Mutating a minibinder against a CopG family protein

A methionine projects from a target helix, among nonpolar side chains in a site otherwise rich in lysine and arginine. The target is a ribbon-helix-helix protein of the CopG family from a Caldilineaceae bacterium, and the binder is a 72-residue minibinder. All structures and binding outcomes here are model predictions, so experiments might show something different.

Target sequence: MVEELEQVAAAQNTSREELLNKAVSQFLYKVALEKMKAETAAYERMHAQLITEHLGEHVAIHNGQMVDHDSDLVALRKRIRQRFGRMPILLREVTLERVLPELLIRRPKLISTSYETTV

Starting binder: EEEIYEYYFYTDEALVELTAEYDPDEGVWEVLVIEYYYDDDGEPDPDDYAYNFYEFKSPDGSLPFSLLILLQ

Backbone model:
């Protein structure tokens, strides 16, 4: 494995360390993506119950279950980080729409900007 | 083999890491978003973040308008 990494790194004009970091990062991204996709599907399956009990609140979905809720997103977010560390957990506002219709609009704010974000 | 777009930008609330990948079998863009919220000093807090997932229908594989705005 070490010899193979060195051969691939040389072929790509990079280091073994950079190649390994890239490979681990790509794997962790795929794990997070699949988890968040599954949690979103779980929210959608639970939606009818959630609108009955938690409409207008924020819920935290982990391993297909609601594990916390709060009307205050900041409070919920901080509790979830304290309980679960860096694990991907879905935090979602319970709205009448079962599927989120669009990305929450966030515009880039460049450091020396010609472009400002409105929330 | 797969095209993965990775983009970093600041908003009024957070530093955003956005990663988008097209799934041609489903005809969708799958988007993972991580937001690192600002602390009291206005710096992204590595311990105060949230994950979000979005899916955008795109049968022809074109980037949806919401992503085009972010990627300009």
């Amino acid at each position: 494995m070490v010899e193979e990494l060195e051969q691939v790194a040389a072929a790509q004009n990079t280091s073994r360390e950079e190649l390994l970091n890239k490979a681990v990062s790509q794997f962790l991204y795929k794990v997070a993506l699949e988890k968040m996709k599954a949690e979103t599907a779980a929210y959608e399956r639970m939606h009818a119950q959630l609108i009955t009990e938690h409409l207008g609140e924020h819920v935290a979905i982990h391993n297909g279950q609601m594990v916390d809720h709060d009307s205050d997103l900041v409070a919920l977010r901080k509790r979830i980080r304290q309980r679960f560390g860096r694990m991907p957990i879905l935090l979602r506002e319970v709205t009448l729409e079962r599927v989120l219709p669009e990305l929450l609009i966030r515009r880039p704010k460049l450091i020396s900007t010609s472009y400002e974000t409105t929330v | 083999e797969e095209e993965i777009y990775e983009y970093y930008f600041y908003t009024d609330e957070a530093l955003v890491e956005l990663t988008a990948e097209y799934d041609p079998d489903e005809g969708v863009w799958e988007v993972l978003v991580i937001e690192y919220y600002y602390d009291d000093d206005g710096e992204p807090d590595p311990d105060d973040y949230a994950y979000n997932f979005y899916e955008f229908k795109s049968p022809d594989g074109s980037l949806p308008f919401s992503l085009l705005i972010l990627l300009q």

That methionine is target M36, initially touched by binder L32, Y51 and F53. Each trial mutates the best design so far, and only improvements are carried forward.

Trial 1 is E21N. On strand 2, binder E21 hydrogen-bonds to target Y29 and forms a salt bridge with target K30. The mutant is predicted to bind about as well as the starting design. Asparagine keeps only the hydrogen bond, suggesting that the bridge adds little.

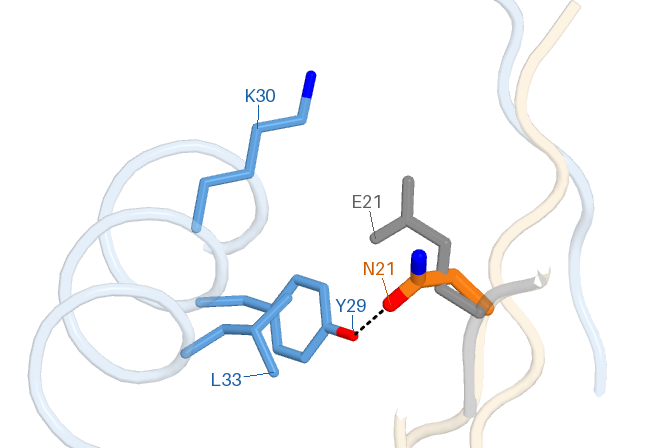
E21N beside target Y29, K30 and L33, with the old side chain gray, the new one orange and target residues blue. Here and below, any dashes link polar atoms that lie close in one sampled model; the text follows the consensus of the predictions, so the two can differ.

Trial 2 is E3P/F9H/F53Y. Binder E3 has no lasting contact, F9 touches target P108, and F53 on strand 4 lies against target L33, M36, K37 and T40. Adding these mutations is expected to tighten binding, and they are kept. Both new rings preserve the packing, H9 hydrogen-bonds to the target R106 backbone, and binder D47 pairs with target R86. These polar contacts may help, but no single mutation can be credited.

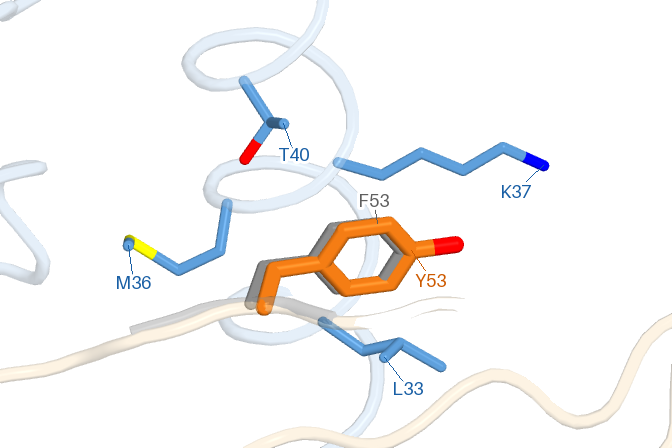
F53Y with target L33, M36, K37 and T40.

Trial 3, E2G, removes a loop side chain with no steady target partner. The modelled complex is about as stable as before. Glycine finds no partner either, which probably explains the indifference.

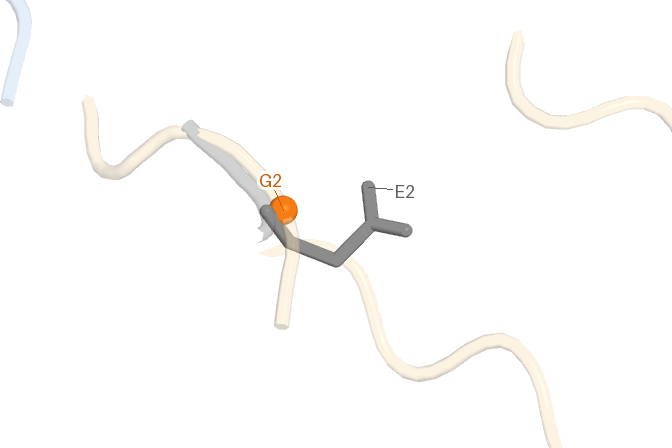
E2G, with no target residue close enough to draw.

Trial 4 is Y37F, on strand 3, where tyrosine rests against target R77. The prediction is a looser binder. Phenylalanine retains that contact, while binder H9 loses its hydrogen bond. The hydroxyl seems useful, though the local contacts do not show why.

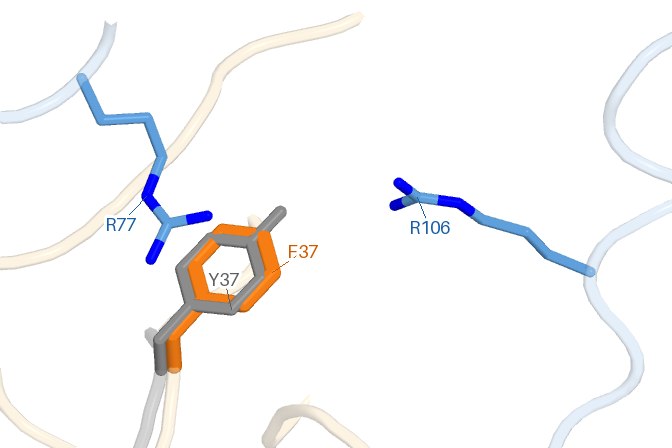
Y37F with target R77 and R106.

Trial 5 is Y49R, on strand 4. The tyrosine leans on target R86 and hydrogen-bonds to its backbone. The model expects improved binding, and Y49R is carried forward. Arginine lies against R86 despite their like charges. The binder shifts, losing contacts at H9 and T11, but its P46 now packs against R86 and its Y51 bonds to that residue's backbone. This new seating may outweigh the repulsion.

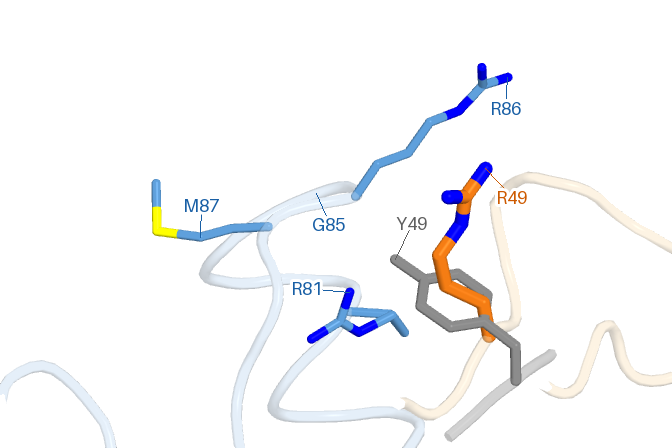
Y49R with target R81, G85, R86 and M87.

Trial 6, E21D, shortens the side chain that meets target Y29 and K30. This leaves predicted affinity essentially unchanged. Again the hydrogen bond survives, and the lost salt bridge appears dispensable.

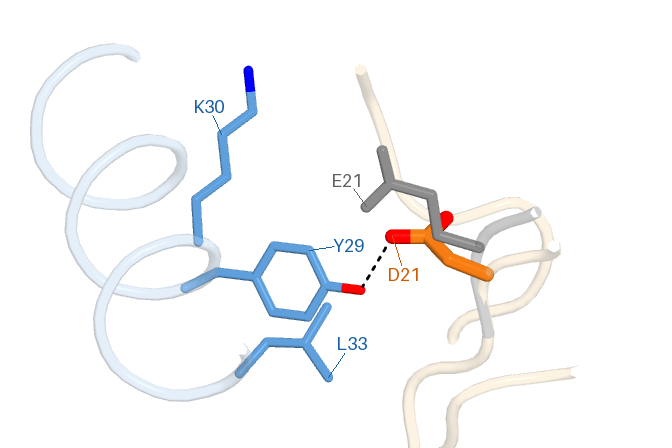
E21D with target Y29, K30 and L33.

Trial 7 is H9L/T11S/Q72N. Binder H9 and Q72 have no steady contacts here, and T11 grazes target K109. The mutant is predicted to match the best design so far. In a shifted pose, L9 meets target I105, P108 and L110, and the binder's N-terminus bonds to the target's tail. Extra contacts need not bring a gain.

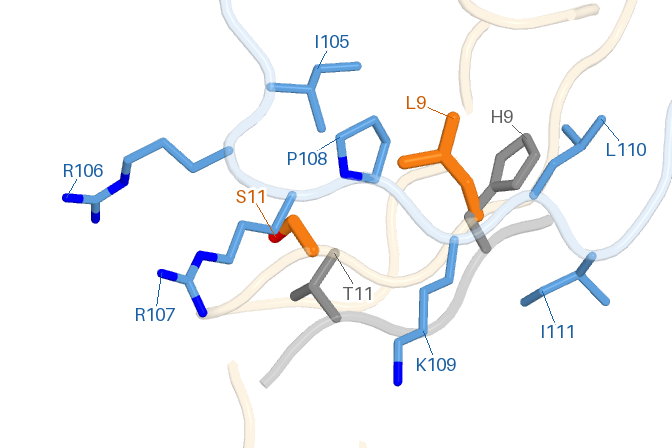
H9L and T11S with target residues I105 through I111.

Trial 8 is H9D/L32N. Binder H9 is unengaged, while L32 on strand 3 sits among target Y29, A32, L33 and M36. The pair is expected to make binding far weaker. No reliable pose emerges, so new contacts cannot be read. A polar amide in a nonpolar patch is a plausible cause, although H9D may contribute.

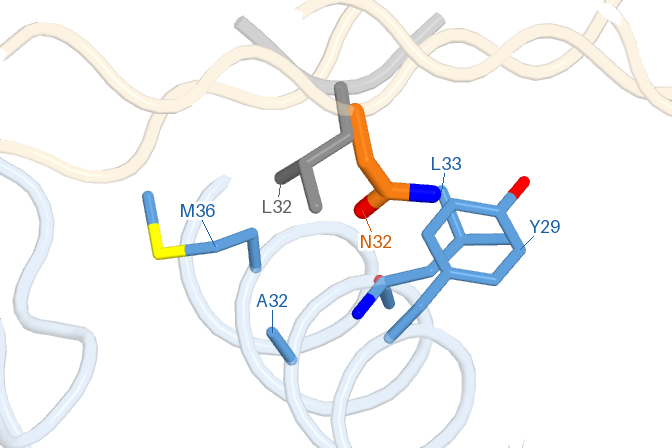
L32N laid onto the earlier pose, with target Y29, A32, L33 and M36.

Trial 9, L70F, enlarges a helix residue that currently lacks a steady target contact. The computed complex is about as stable as before. Phenylalanine reaches target I105, apparently to little benefit.

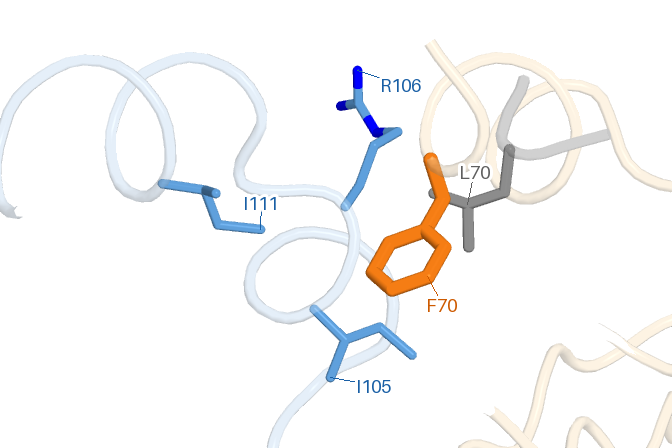
L70F with target I105, R106 and I111.

Trial 10 is E6F/D12F/E21R. Binder E6 has no partner, D12 brushes target K109, and E21 engages target Y29 and K30. Predicted binding is on par with the best design so far. The pose moves, F6 meets target Y29 and E116, F12 rests on K109, and R21 pairs with target E34. Binder T19 and L32 lose Y29, so gains and losses may cancel.

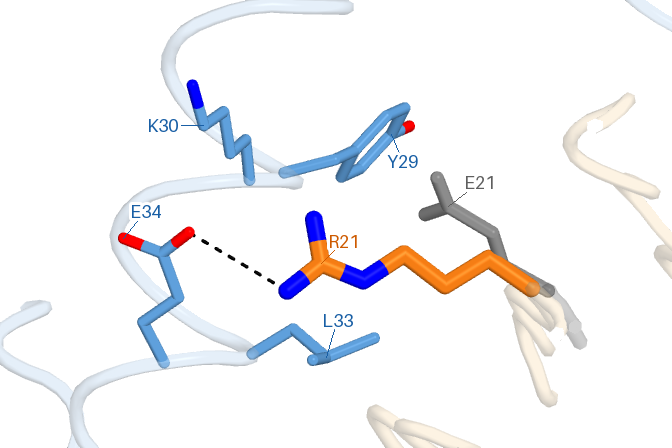
E21R with target Y29, K30, L33 and E34.

Trial 11 is N52D, on strand 4, where asparagine only skims target M36 and L91. The model expects unaltered binding. Aspartate forms a salt bridge with target R92, perhaps just repaying the cost of stripping water from the charges.

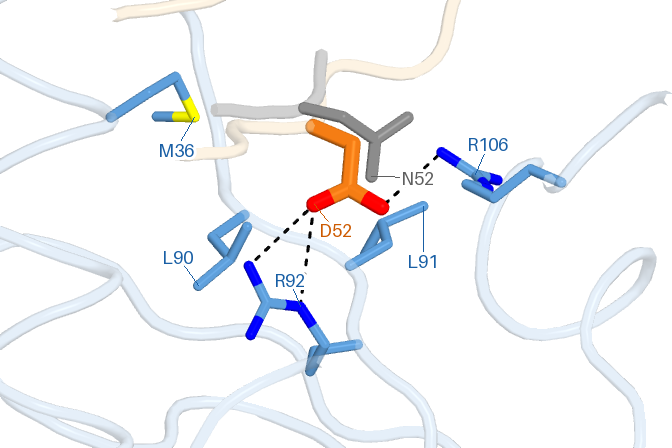
N52D with target M36, L91 and R92.

Trial 12 is V16I/Y51W. Binder V16 on strand 2 touches target L110, while Y51 on strand 4 contacts target M36 and P88 and bonds to the R86 backbone. The pair lowers predicted affinity. The pose shifts, I16 loses L110, and tryptophan keeps the packing without the hydrogen bond. Either loss could be responsible.

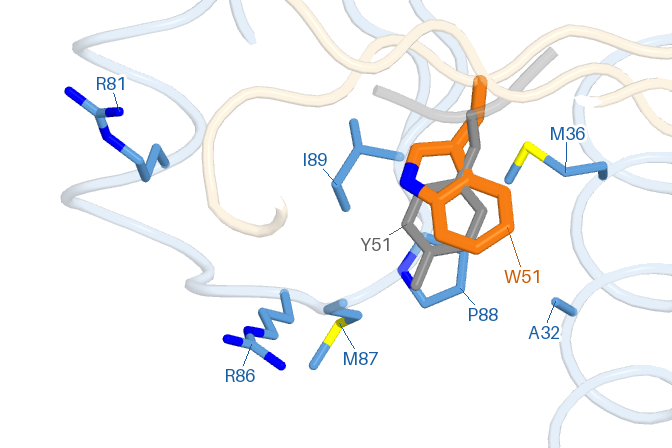
Y51W with target A32, M36, R86 and P88.

Trial 13 is E21S/N52D, replacing the partner of target Y29 and K30 and the residue skimming target M36 and L91. The mutant is predicted to bind much as the best design so far does. Serine keeps the Y29 hydrogen bond and aspartate pairs with target R92, echoing the earlier single mutations at these positions.

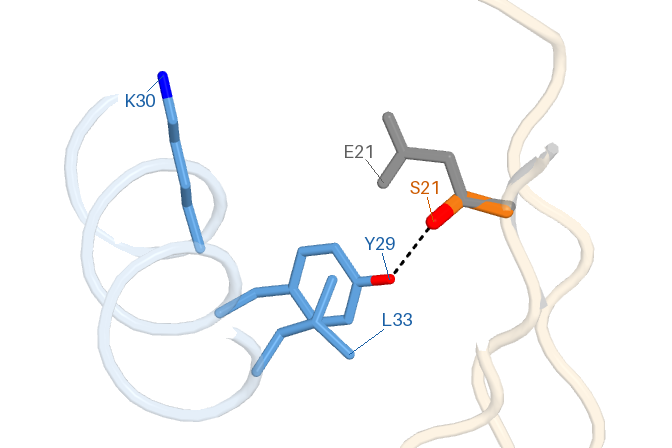
E21S with target Y29, K30 and L33.

Trial 14 is E35Q/R49A. Binder E35 on strand 3 forms a salt bridge with target R107, and R49 lies against target R86. Adding the pair is expected to weaken binding. In the shifted pose both contacts disappear, as does the bond from binder Y51 to R86. Lost charge pairing, lost packing or both may be to blame.

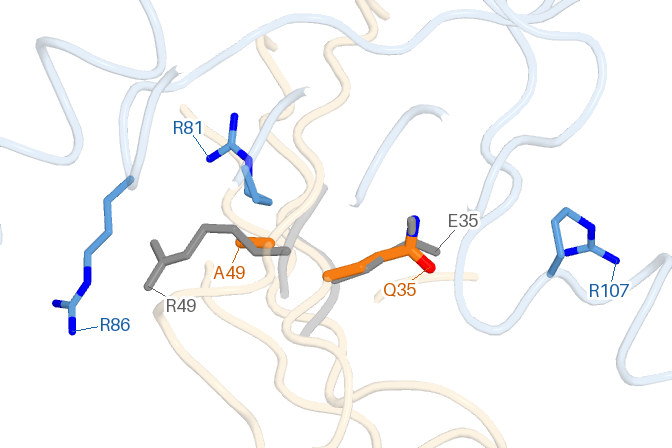
R49A and E35Q with target R81, R86 and R107.

Trial 15, L70E, puts a charge at the unengaged helix position. The modelled complex remains about as stable. The pose shifts and binder F56 meets target L103, but glutamate finds no partner, which may be why it matters little.

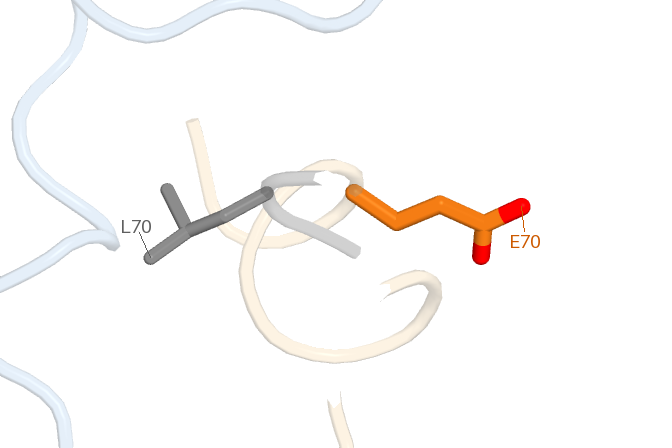
L70E, with the old binder laid onto the new pose and no target residue close enough to draw.

Trial 16, T11S, trims the loop residue grazing target K109. The prediction is a binder of similar strength. The pose moves and serine has no lasting contact, suggesting that the light touch contributes little.

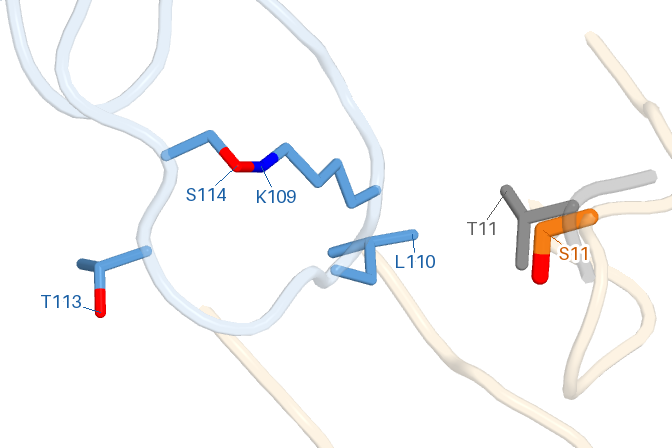
T11S with target K109, L110, T113 and S114.

Trial 17 is L18D/L70F, on strand 2 and the helix, where neither leucine steadily touches the target. The model expects improved binding, and both mutations are kept. D18 forms a salt bridge with target R106, while F70 lies against target L104 and R106. In the new pose, binder Y10 pairs backbone to backbone with target L110. Since L70F alone makes no clear difference, the gain probably comes from D18, by itself or together with F70.

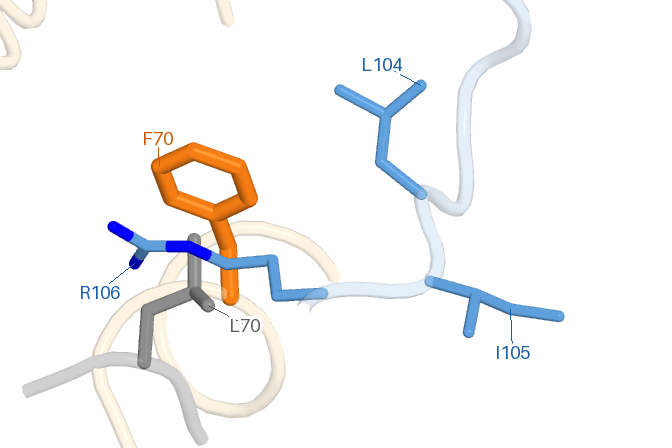
L70F with target L104, I105 and R106.

Trial 18 is T11Q/P46A/Y54V. Binder loop residues T11 and P46 touch target R107 and R86 respectively, and Y54 on strand 4 covers target L100 and L104. These mutations sharply reduce predicted affinity. The smaller A46 and V54 lose contact, Q11 only brushes target R106, and the shifted binder gives up its Y10 backbone pairing. Lost packing is a likely cause, but each mutation's share is unknown.

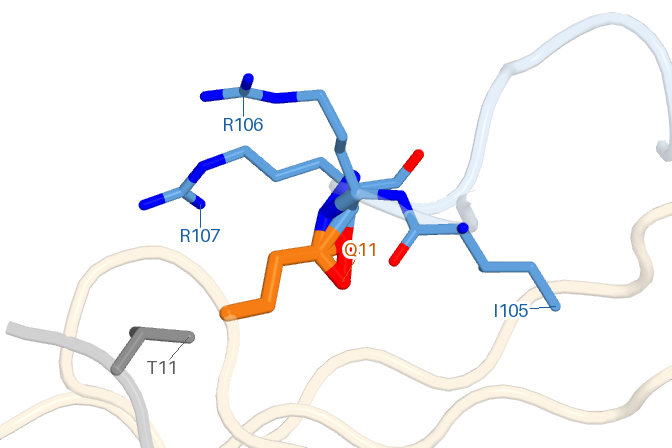
T11Q with target I105, R106 and R107, the old binder laid onto the new pose.

Trial 19 is Y10L/Y51M. Binder Y10 on strand 1 pairs with and rests on target L110, while Y51 touches target A32, M36 and P88 and bonds to the R86 backbone. The mutant is predicted to bind less avidly. Leucine keeps the backbone pairing but packs against target I111 instead. Methionine, like tryptophan, retains packing and loses the hydrogen bond. This points to the Y51 hydroxyl, though neither trial isolates it.

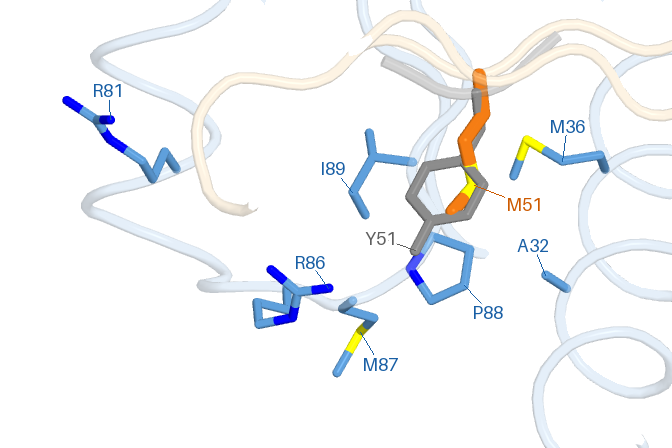
Y51M with target A32, M36, R86 and P88.

The best design overall comes from trial 17 and carries E3P/F9H/L18D/Y49R/F53Y/L70F. It is predicted to bind far better than the start, with a confidently modelled interface.

Final binder: EEPIYEYYHYTDEALVEDTAEYDPDEGVWEVLVIEYYYDDDGEPDPDDRAYNYYEFKSPDGSLPFSLLIFLQ

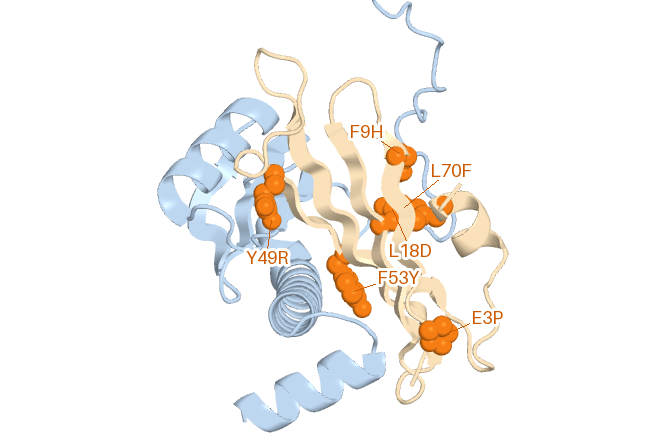
The final complex, with the target pale blue, the binder pale orange and side chains that differ from the start as orange spheres.

For this target, the predictions favor a nonpolar center over the helix bearing M36: leucine at binder position 32, an aromatic ring at 53, and tyrosine at 51, which also bonds to the target R86 backbone. Around it, they favor binder Y37 against target R77, binder P46 and R49 against target R86, and binder Y54 over target L100 and L104. Along the target's C-terminal loop, they favor aspartate at binder position 18 facing target R106, accompanied by phenylalanine at 70, and binder Y10 paired with target L110.

Binder positions 2 and 21 appear tolerant. The predictions argue against removing the hydroxyl at 37 and, on the less direct evidence of combined mutations, against making 32 polar, replacing Y51, neutralizing E35, or shrinking the side chains at 46, 49 and 54.